The target is a DUF424 family protein from the DPANN group.

Target sequence: MLIVKEHIFEQTKTILAIVDEELLGKKIVEGNKILDLKSQFYKGKKMNELAILDKIRFSAQINAVGKKTISLLRKNKFIETTKTIGSVPYAQIILIRD

Starting nanobody (both chains are numbered sequentially, with no antibody scheme): QVQLQESGGGLVQAGGSLRLSCAASGSLLSFQVFDWDRQAPGKQRELVATIDDDDDTLYADSVKGRFTISRDNAKNTVYLQMNSLKPEDTAVYYCNAMRRLPGGRVKFYWGQGTQVTVSS

Backbone model:
């Protein structure tokens, strides 16, 4: 299951925070790198694949964390490579429209 | 600059068929994903079907088994075959393409839409 939080900024632009459900509430640390998933930024709602894809198409940015989240985004061709903290993959995607 | 142009819409009786076309002004090989979306009056635009550069497809539940997305790279055209049409399928249908760009960016391109009207 994936958890999605929609953040609206500049009146109309949307950032989607997408995280694997099992990672929500955790803090991932590797050396001096920290990914704090206790943050309200990630505290969203359960959402299925089609609903996520619909929201992505109208968002300005995606902040994605977790193996399942990254797998969905890679499956749908939004990304090829990712970064990791510990064993947890993450990515930021900027979406551009004409 | 890439342009997408939809065609093939029109008026059709319930139970009938239509084939939509989306012609690209450039090569389809430069894109990773093509979509068909639709927007009925007073409703939000919704994803109908998607096909990627590996020919993997995904369909909205409301159209599964009735609609088929495909593409012809030689003609730079994406298709939506719509069978067993229902009045609920009445909408403007939009073609969409997505291209990955360097630096973790993606770019979407949209067509202008073609009207499909299904009479009861």
């Amino acid at each position: 299951m994936l958890i999605v939080k929609e953040h609206i900024f500049e009146q109309t632009k949307t950032i989607l925070a997408i995280v694997d459900e099992e990672l929500l509430g955790k803090k991932i640390v590797e050396g001096n790198k920290i990914l704090d998933l206790k943050s309200q930024f990630y505290k969203g709602k359960k959402m299925n694949e089609l609903a996520i894809l619909d929201k992505i198409r109208f968002s300005a940015q995606i902040n994605a964390v977790g193996k399942k989240t990254i797998s969905l985004l890679r499956k749908n061709k939004f990304i090829e490579t990712t970064k990791t903290i510990g064993s947890v993959p993450y990515a930021q995607i900027i979406l551009i429209r004409d | 600059q890439v342009q997408l142009q939809e065609s093939g819409g029109g008026l059709v009786q319930a139970g009938g068929s239509l084939r939509l076309s989306c012609a690209a002004s450039g090569s389809l090989l430069s894109f990773q994903v093509f979509d068909w979306d639709r927007q009925a009056p007073g409703k939000q635009r919704e994803l109908v079907a998607t096909i990627d550069d590996d020919d993997d497809t995904l369909y909205a539940d409301s159209v599964k088994g009735r609609f088929t997305i495909s593409r012809d790279n030689a003609k730079n055209t994406v298709y939506l075959q719509m069978n067993s049409l229902k009045p609920e399928d009445t909408a403007v249908y939009y073609c969409n393409a997505m291209r990955r760009l360097p630096g973790g960016r993606v770019k979407f391109y949209w067509g202008q839409g073609t009207q499909v009207t299904v009479s009861s």

All structures and outcomes here are computed predictions, untested by experiment.

Under the variant with R to Y at position 100 and V to W at position 106, interaction with the target is predicted to be strongly disfavoured. In the starting binder's CDR3, R100 forms a salt bridge with target E80 and a hydrogen bond to the K77 backbone. V106 rests against target F78, I93 and L95, with backbone hydrogen bonds to I94 and I96. The variant cannot be placed reliably, so lost charge and added bulk are only possible causes.

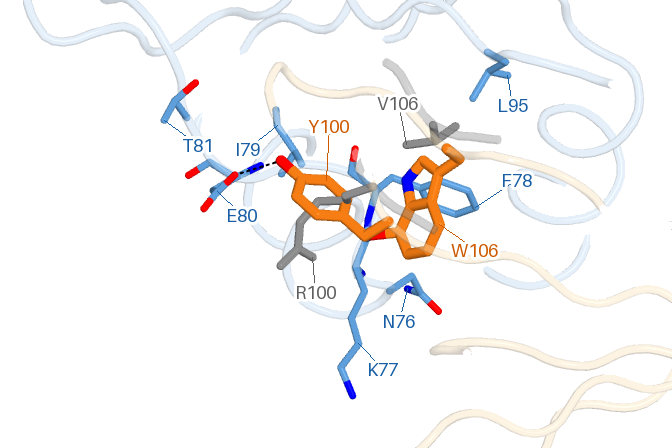
Position 100 R to Y and position 106 V to W near target F78, E80 and L95, with old side chains gray, new ones orange and target residues blue. The close-ups each come from a single predicted structure, whose polar contacts are dashed; the discussion ignores those that don't recur across predictions.

Provided L to I at position 58 and N to R at position 96 are present, the binder's modelled hold loosens. Binder L58 lies against target L50, which isoleucine only grazes. Binder R96 presses on target R57, where asparagine hardly reached, bringing positive charges together. Either change could be responsible.

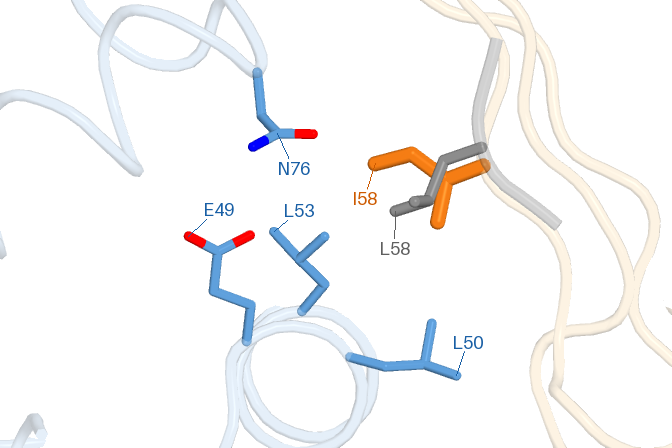
Position 58 L to I, with target E49, L50, L53 and N76.

If you make D to E at position 53 and R to Y at position 100, predicted binding drops sharply. The original D53, in CDR2, forms a salt bridge with target K77, but this variant has no dependable placement. Both large losses share Y100, suggesting that the arginine matters, although neither isolates it.

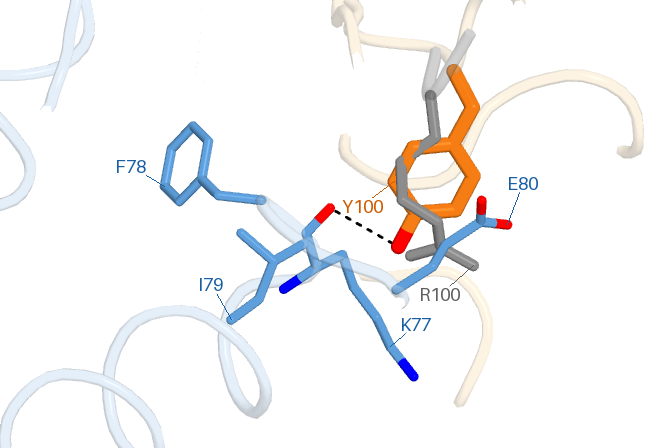
Position 100 R to Y, with target K77, F78, I79 and E80.

With Y to R installed at position 59, the design is predicted to be a roughly equivalent binder. The tyrosine only brushes target L50 and the arginine makes no lasting contact, so little seems at stake. The starting design remains the running best.

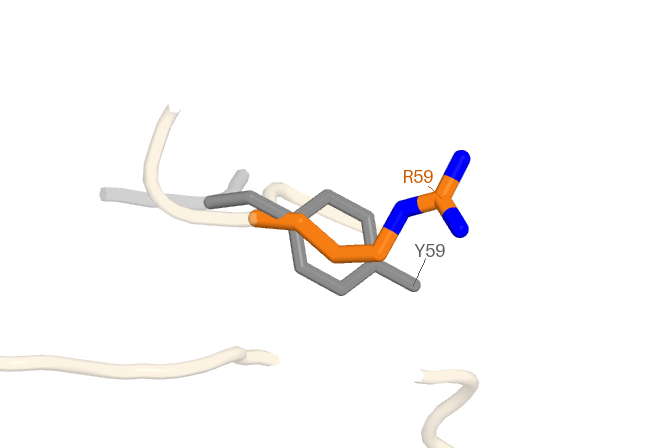
Position 59 Y to R, with no target residue near enough to draw.

Combining V to A at position 106 with K to R at position 107 is expected to leave binding about as is, and neither is kept. Alanine gives up valine's hydrophobic contacts but retains the backbone hydrogen bonds to target I94 and I96. Arginine, like lysine, lies along target I96 and pairs with D98, while binder L47 gains contact with target L53. The backbone pairing at 106 may matter more than the side chain.

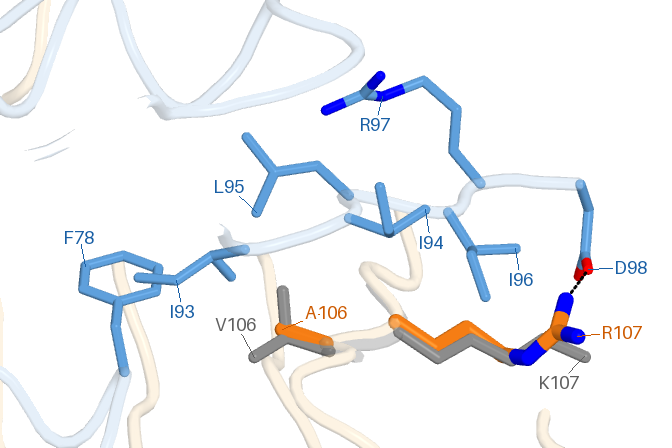
Position 106 V to A and position 107 K to R, with target F78 and I93 through D98.

The variant with M to H at position 98, set against the running best, is a stronger binder in the prediction. Methionine simply leans on target K77 and F78. Histidine keeps the F78 contact and adds hydrogen bonds to the backbone of target N76 and K77, plausibly because its ring offers polar groups along with a flat surface. This becomes the running best.

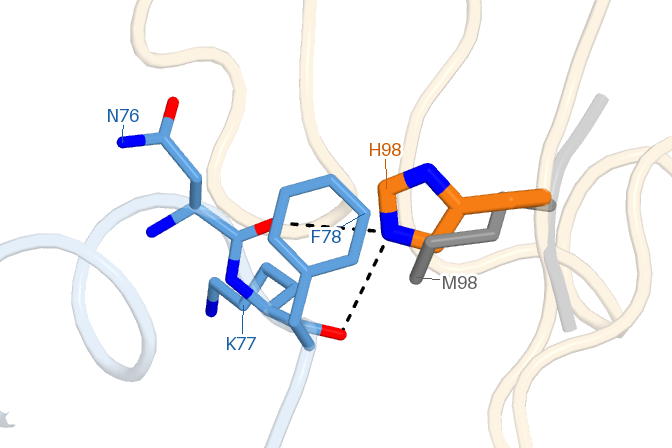
Position 98 M to H, with target N76, K77 and F78.

Under the variant with K to L at position 107, the computed interaction is disfavoured. Leucine still sits against target I96 but cannot form lysine's salt bridge with D98, which probably accounts for the loss in this background.

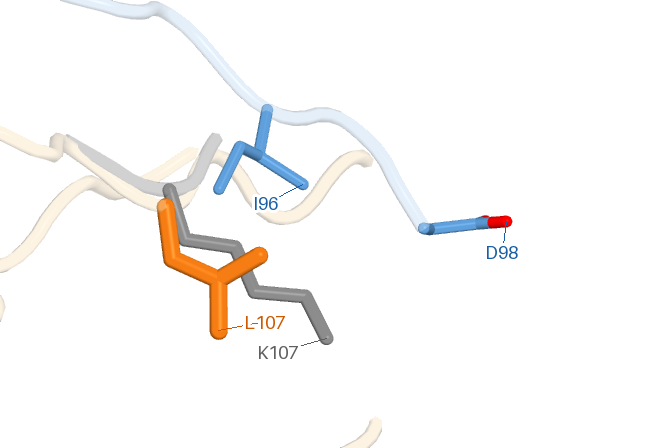
Position 107 K to L, with target I96 and D98.

Provided D to T at position 52 accompanies K to L at position 107, the binder's predicted hold tightens. L107 again lacks the salt bridge, and since it weakens the prediction alone, the gain points to T52, at least in this pairing. Threonine only skims target K75, N76 and K77, whereas aspartate sat against K77. Binder L47 gains contacts with target L50 and D54, and binder L58 with target E49, while H98 and R100 lose their hydrogen bonds to the target K77 backbone. The binder may be settling differently against the target helix. Both mutations enter the running best.

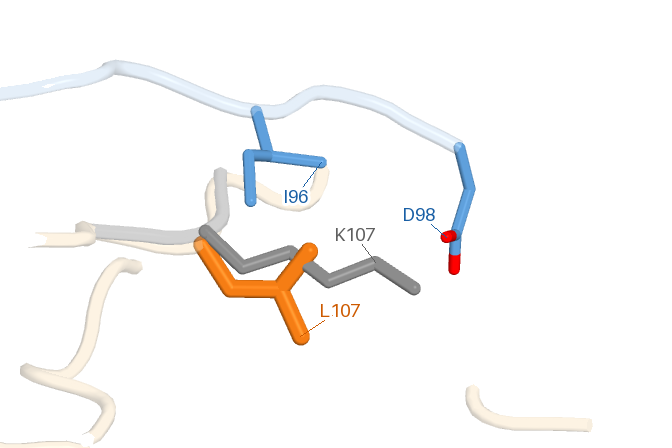
Position 107 K to L, with target I96 and D98.

If you make L to S at position 101, predicted binding stays about level. Leucine has only a glancing contact with target I96 and serine has no persistent one, suggesting a peripheral position. The mutation is dropped.

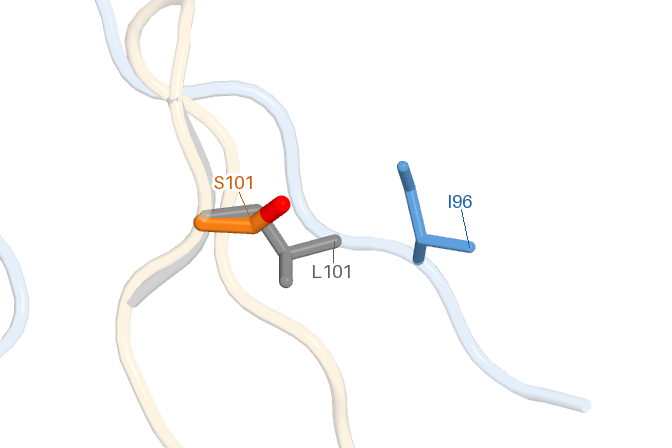
Position 101 L to S, with target I96.

With D to S at position 54 and L to I at position 101 installed, the design proves about equivalent in the model. Binder D54's salt bridge with target K77 becomes a hydrogen bond from serine, so a neutral polar partner may suffice. I101 stays at the fringe of target I96, and binder V106 loses contact with target L95. Neither mutation is kept.

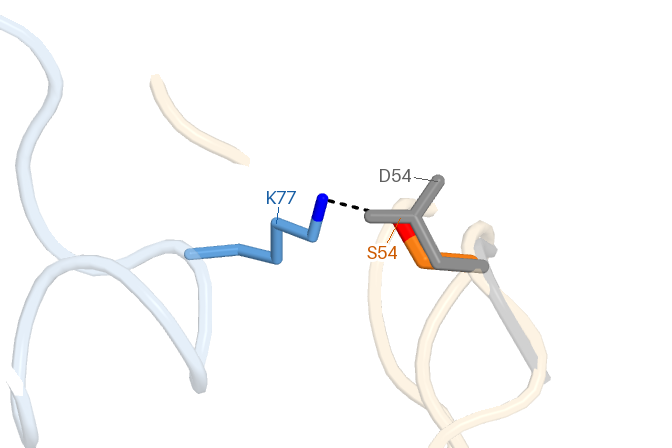
Position 54 D to S, with target K77.

F to Y at position 108 is expected to leave binding essentially unchanged. Both rings nestle against target R57, F78 and L95, with the backbone bonded to I96. Tyrosine loses the contact with target R97 and adds a backbone hydrogen bond to D98, apparently an even trade. F108 stays.

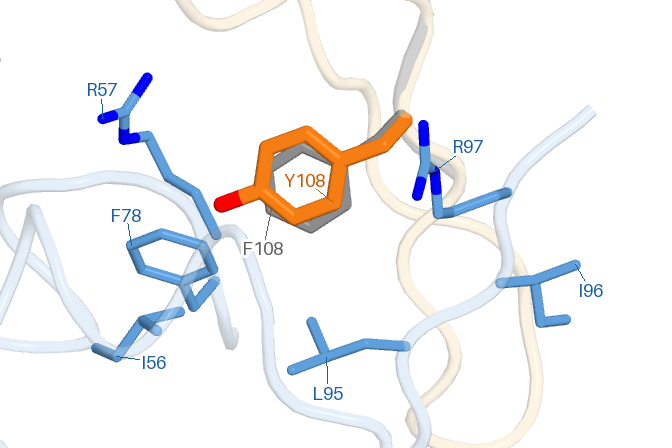
Position 108 F to Y, with target R57, F78, L95, I96 and R97.

The variant with Q to N at position 32 and G to L at position 104, set against the running best, is predicted to bind more strongly. In CDR1, asparagine touches target K77 as glutamine did. L104 preserves glycine's backbone hydrogen bond to target I94 and adds a hydrophobic contact with I79, an appealing explanation, though it is not tested alone. Elsewhere, binder D53 closes on target K77, binder L47 trades close contact with target D54 for a backbone hydrogen bond, and binder R45 nears the similarly charged target R57. Both mutations carry forward.

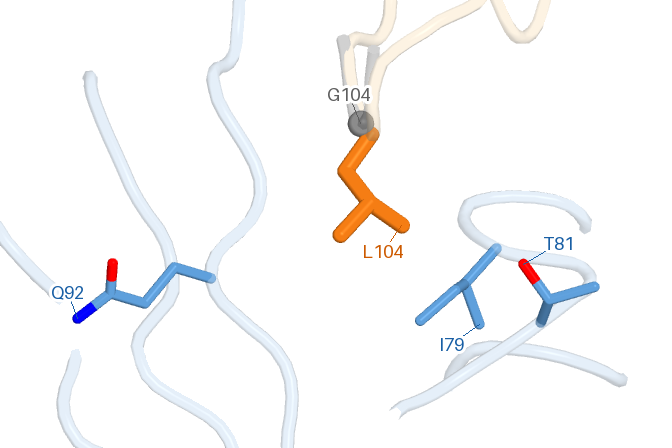
Position 104 G to L, with target I79, T81 and Q92.

Under the variant with F to L at position 31 and D to Y at position 55, the modelled interaction is favoured. Neither position contacts the target consistently, before or after. The preceding shifts at binder L47 and D53 reverse, and binder R100 approaches the positive target K77. These contacts do not explain the gain, but the pair joins the running best.

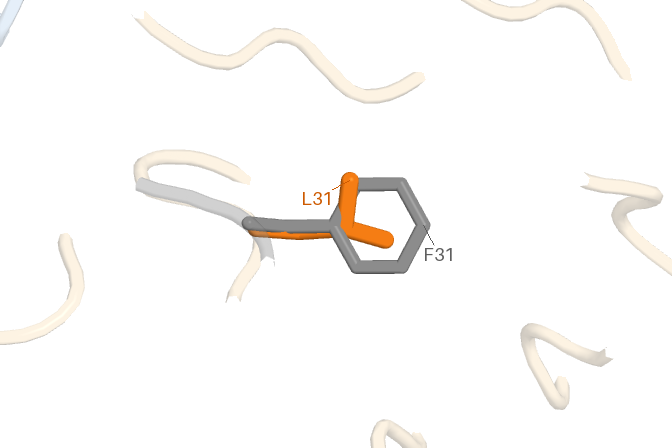
Position 31 F to L, with no target residue near enough to draw.

Provided L to I at position 101 and L to M at position 107 are present, the binder's predicted hold remains much the same. Position 101 still just grazes target I96, and methionine covers I96 and D98 as leucine does. Binder R105 picks up contact with target I94, to no clear benefit. Both conservative mutations are left behind.

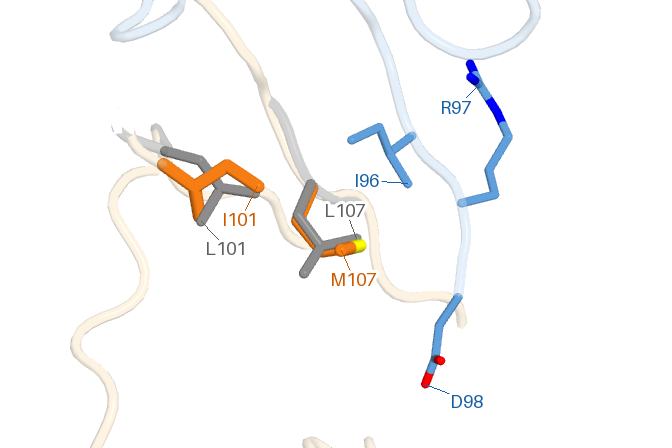
Position 107 L to M and position 101 L to I, with target I96, R97 and D98.

If you make D to W at position 35 and Y to D at position 109, computed binding goes down. Binder D35, which began in a salt bridge with target R57, now hardly reaches it. Tryptophan spreads across target L53, R57 and F78, but binder L47 loses target L53 and D54, perhaps through crowding. D109 gives up tyrosine's contact with target D98, possibly repelled by that acid. Binder H98 regains its bond to the target K77 backbone and R45 leaves target R57, without rescuing the variant.

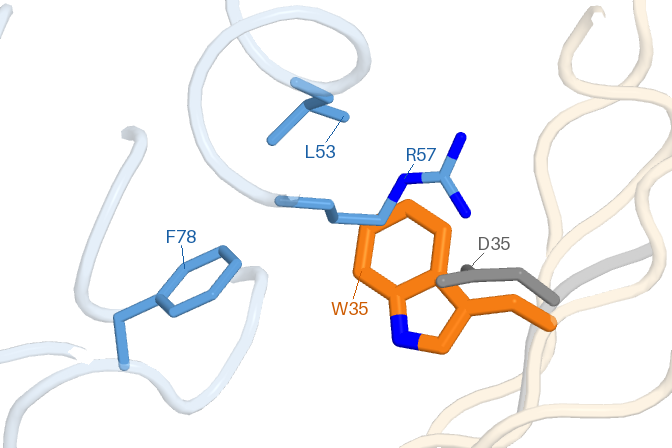
Position 35 D to W, with target L53, R57 and F78.

With L to Y at position 104 and R to L at position 105 installed, the design is predicted to be a far inferior binder. Y104 retains the contact with target I79 and the backbone bond to I94, while position 105 shifts from target I96 to I94. Such modest changes do not explain so large a loss. Tyrosine's bulk or the removed positive charge could contribute.

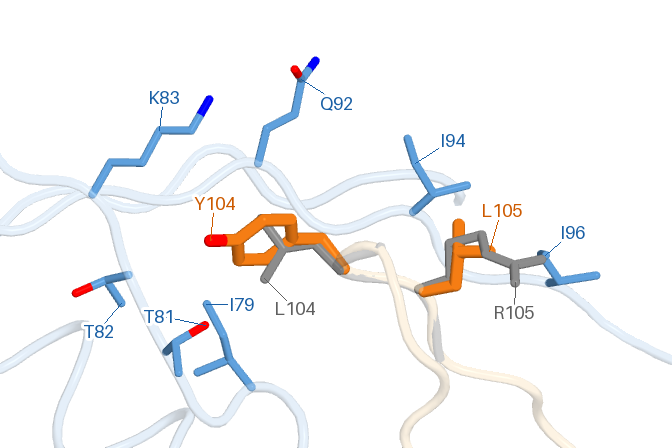
Position 104 L to Y and position 105 R to L, with target I79, T81, Q92, I94 and I96.

H to Y at position 98 is expected to leave binding about where it is. Tyrosine likewise rests on target F78 and hydrogen bonds to the N76 backbone, suggesting that either polar ring serves. Binder D37 draws against target R57, and R100 recovers its bond to the target K77 backbone, without a clear gain. H98 stays.

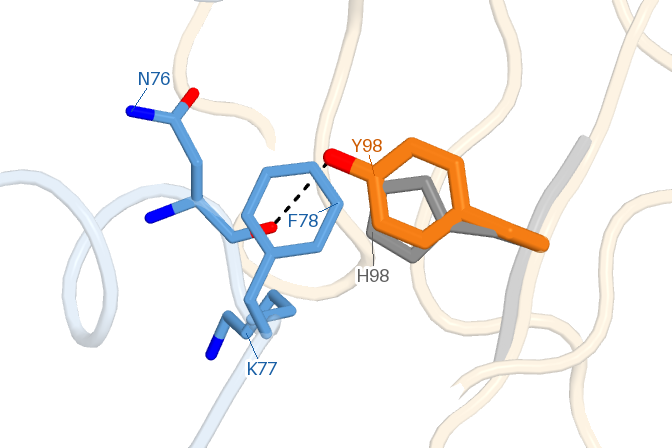
Position 98 H to Y, with target N76, K77 and F78.

The overall best carries L31, N32, T52, Y55, H98, L104 and L107. It is predicted to bind far better than the start, with a confidently modelled interface.

Final sequence: QVQLQESGGGLVQAGGSLRLSCAASGSLLSLNVFDWDRQAPGKQRELVATITDDYDTLYADSVKGRFTISRDNAKNTVYLQMNSLKPEDTAVYYCNAHRRLPGLRVLFYWGQGTQVTVSS

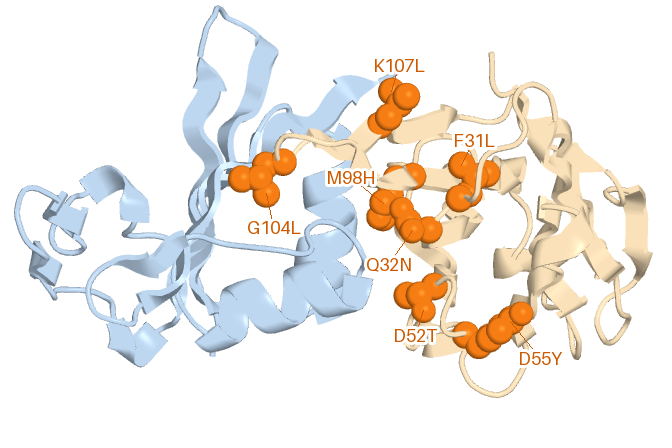
The final complex, with the target pale blue, the binder pale orange and side chains that differ from the start as orange spheres.

The predictions favour a CDR3 whose backbone at 104, 106 and 108 pairs with the target from I94 to D98. Around target F78, they favour a hydrogen-bonding ring, H or Y, at 98 and an aromatic, F or Y, at 108. The best design also sets L104 against target I79 and V106 against F78 and L95, though alanine at 106 is tolerated alongside R107.

Charged partners flank this core: binder R100 for target E80, binder D37 for target R57, and binder D53 and D54 for target K77, with serine apparently acceptable at 54. Binder L47 and L58 cover the target helix around L50. Position 107 prefers lysine to leucine while D52 is present, yet T52 with L107 is favoured over both. Positions 59 and 101 tolerate the changes tried, and L31 with Y55 helps for reasons the contacts leave open.

The predictions argue most strongly against Y100 and against Y104 with L105, and also against I58 with R96 and W35 with D109. All were tried in pairs, so avoiding extra bulk and like charges near target R57 or D98 is an inference rather than an isolated effect.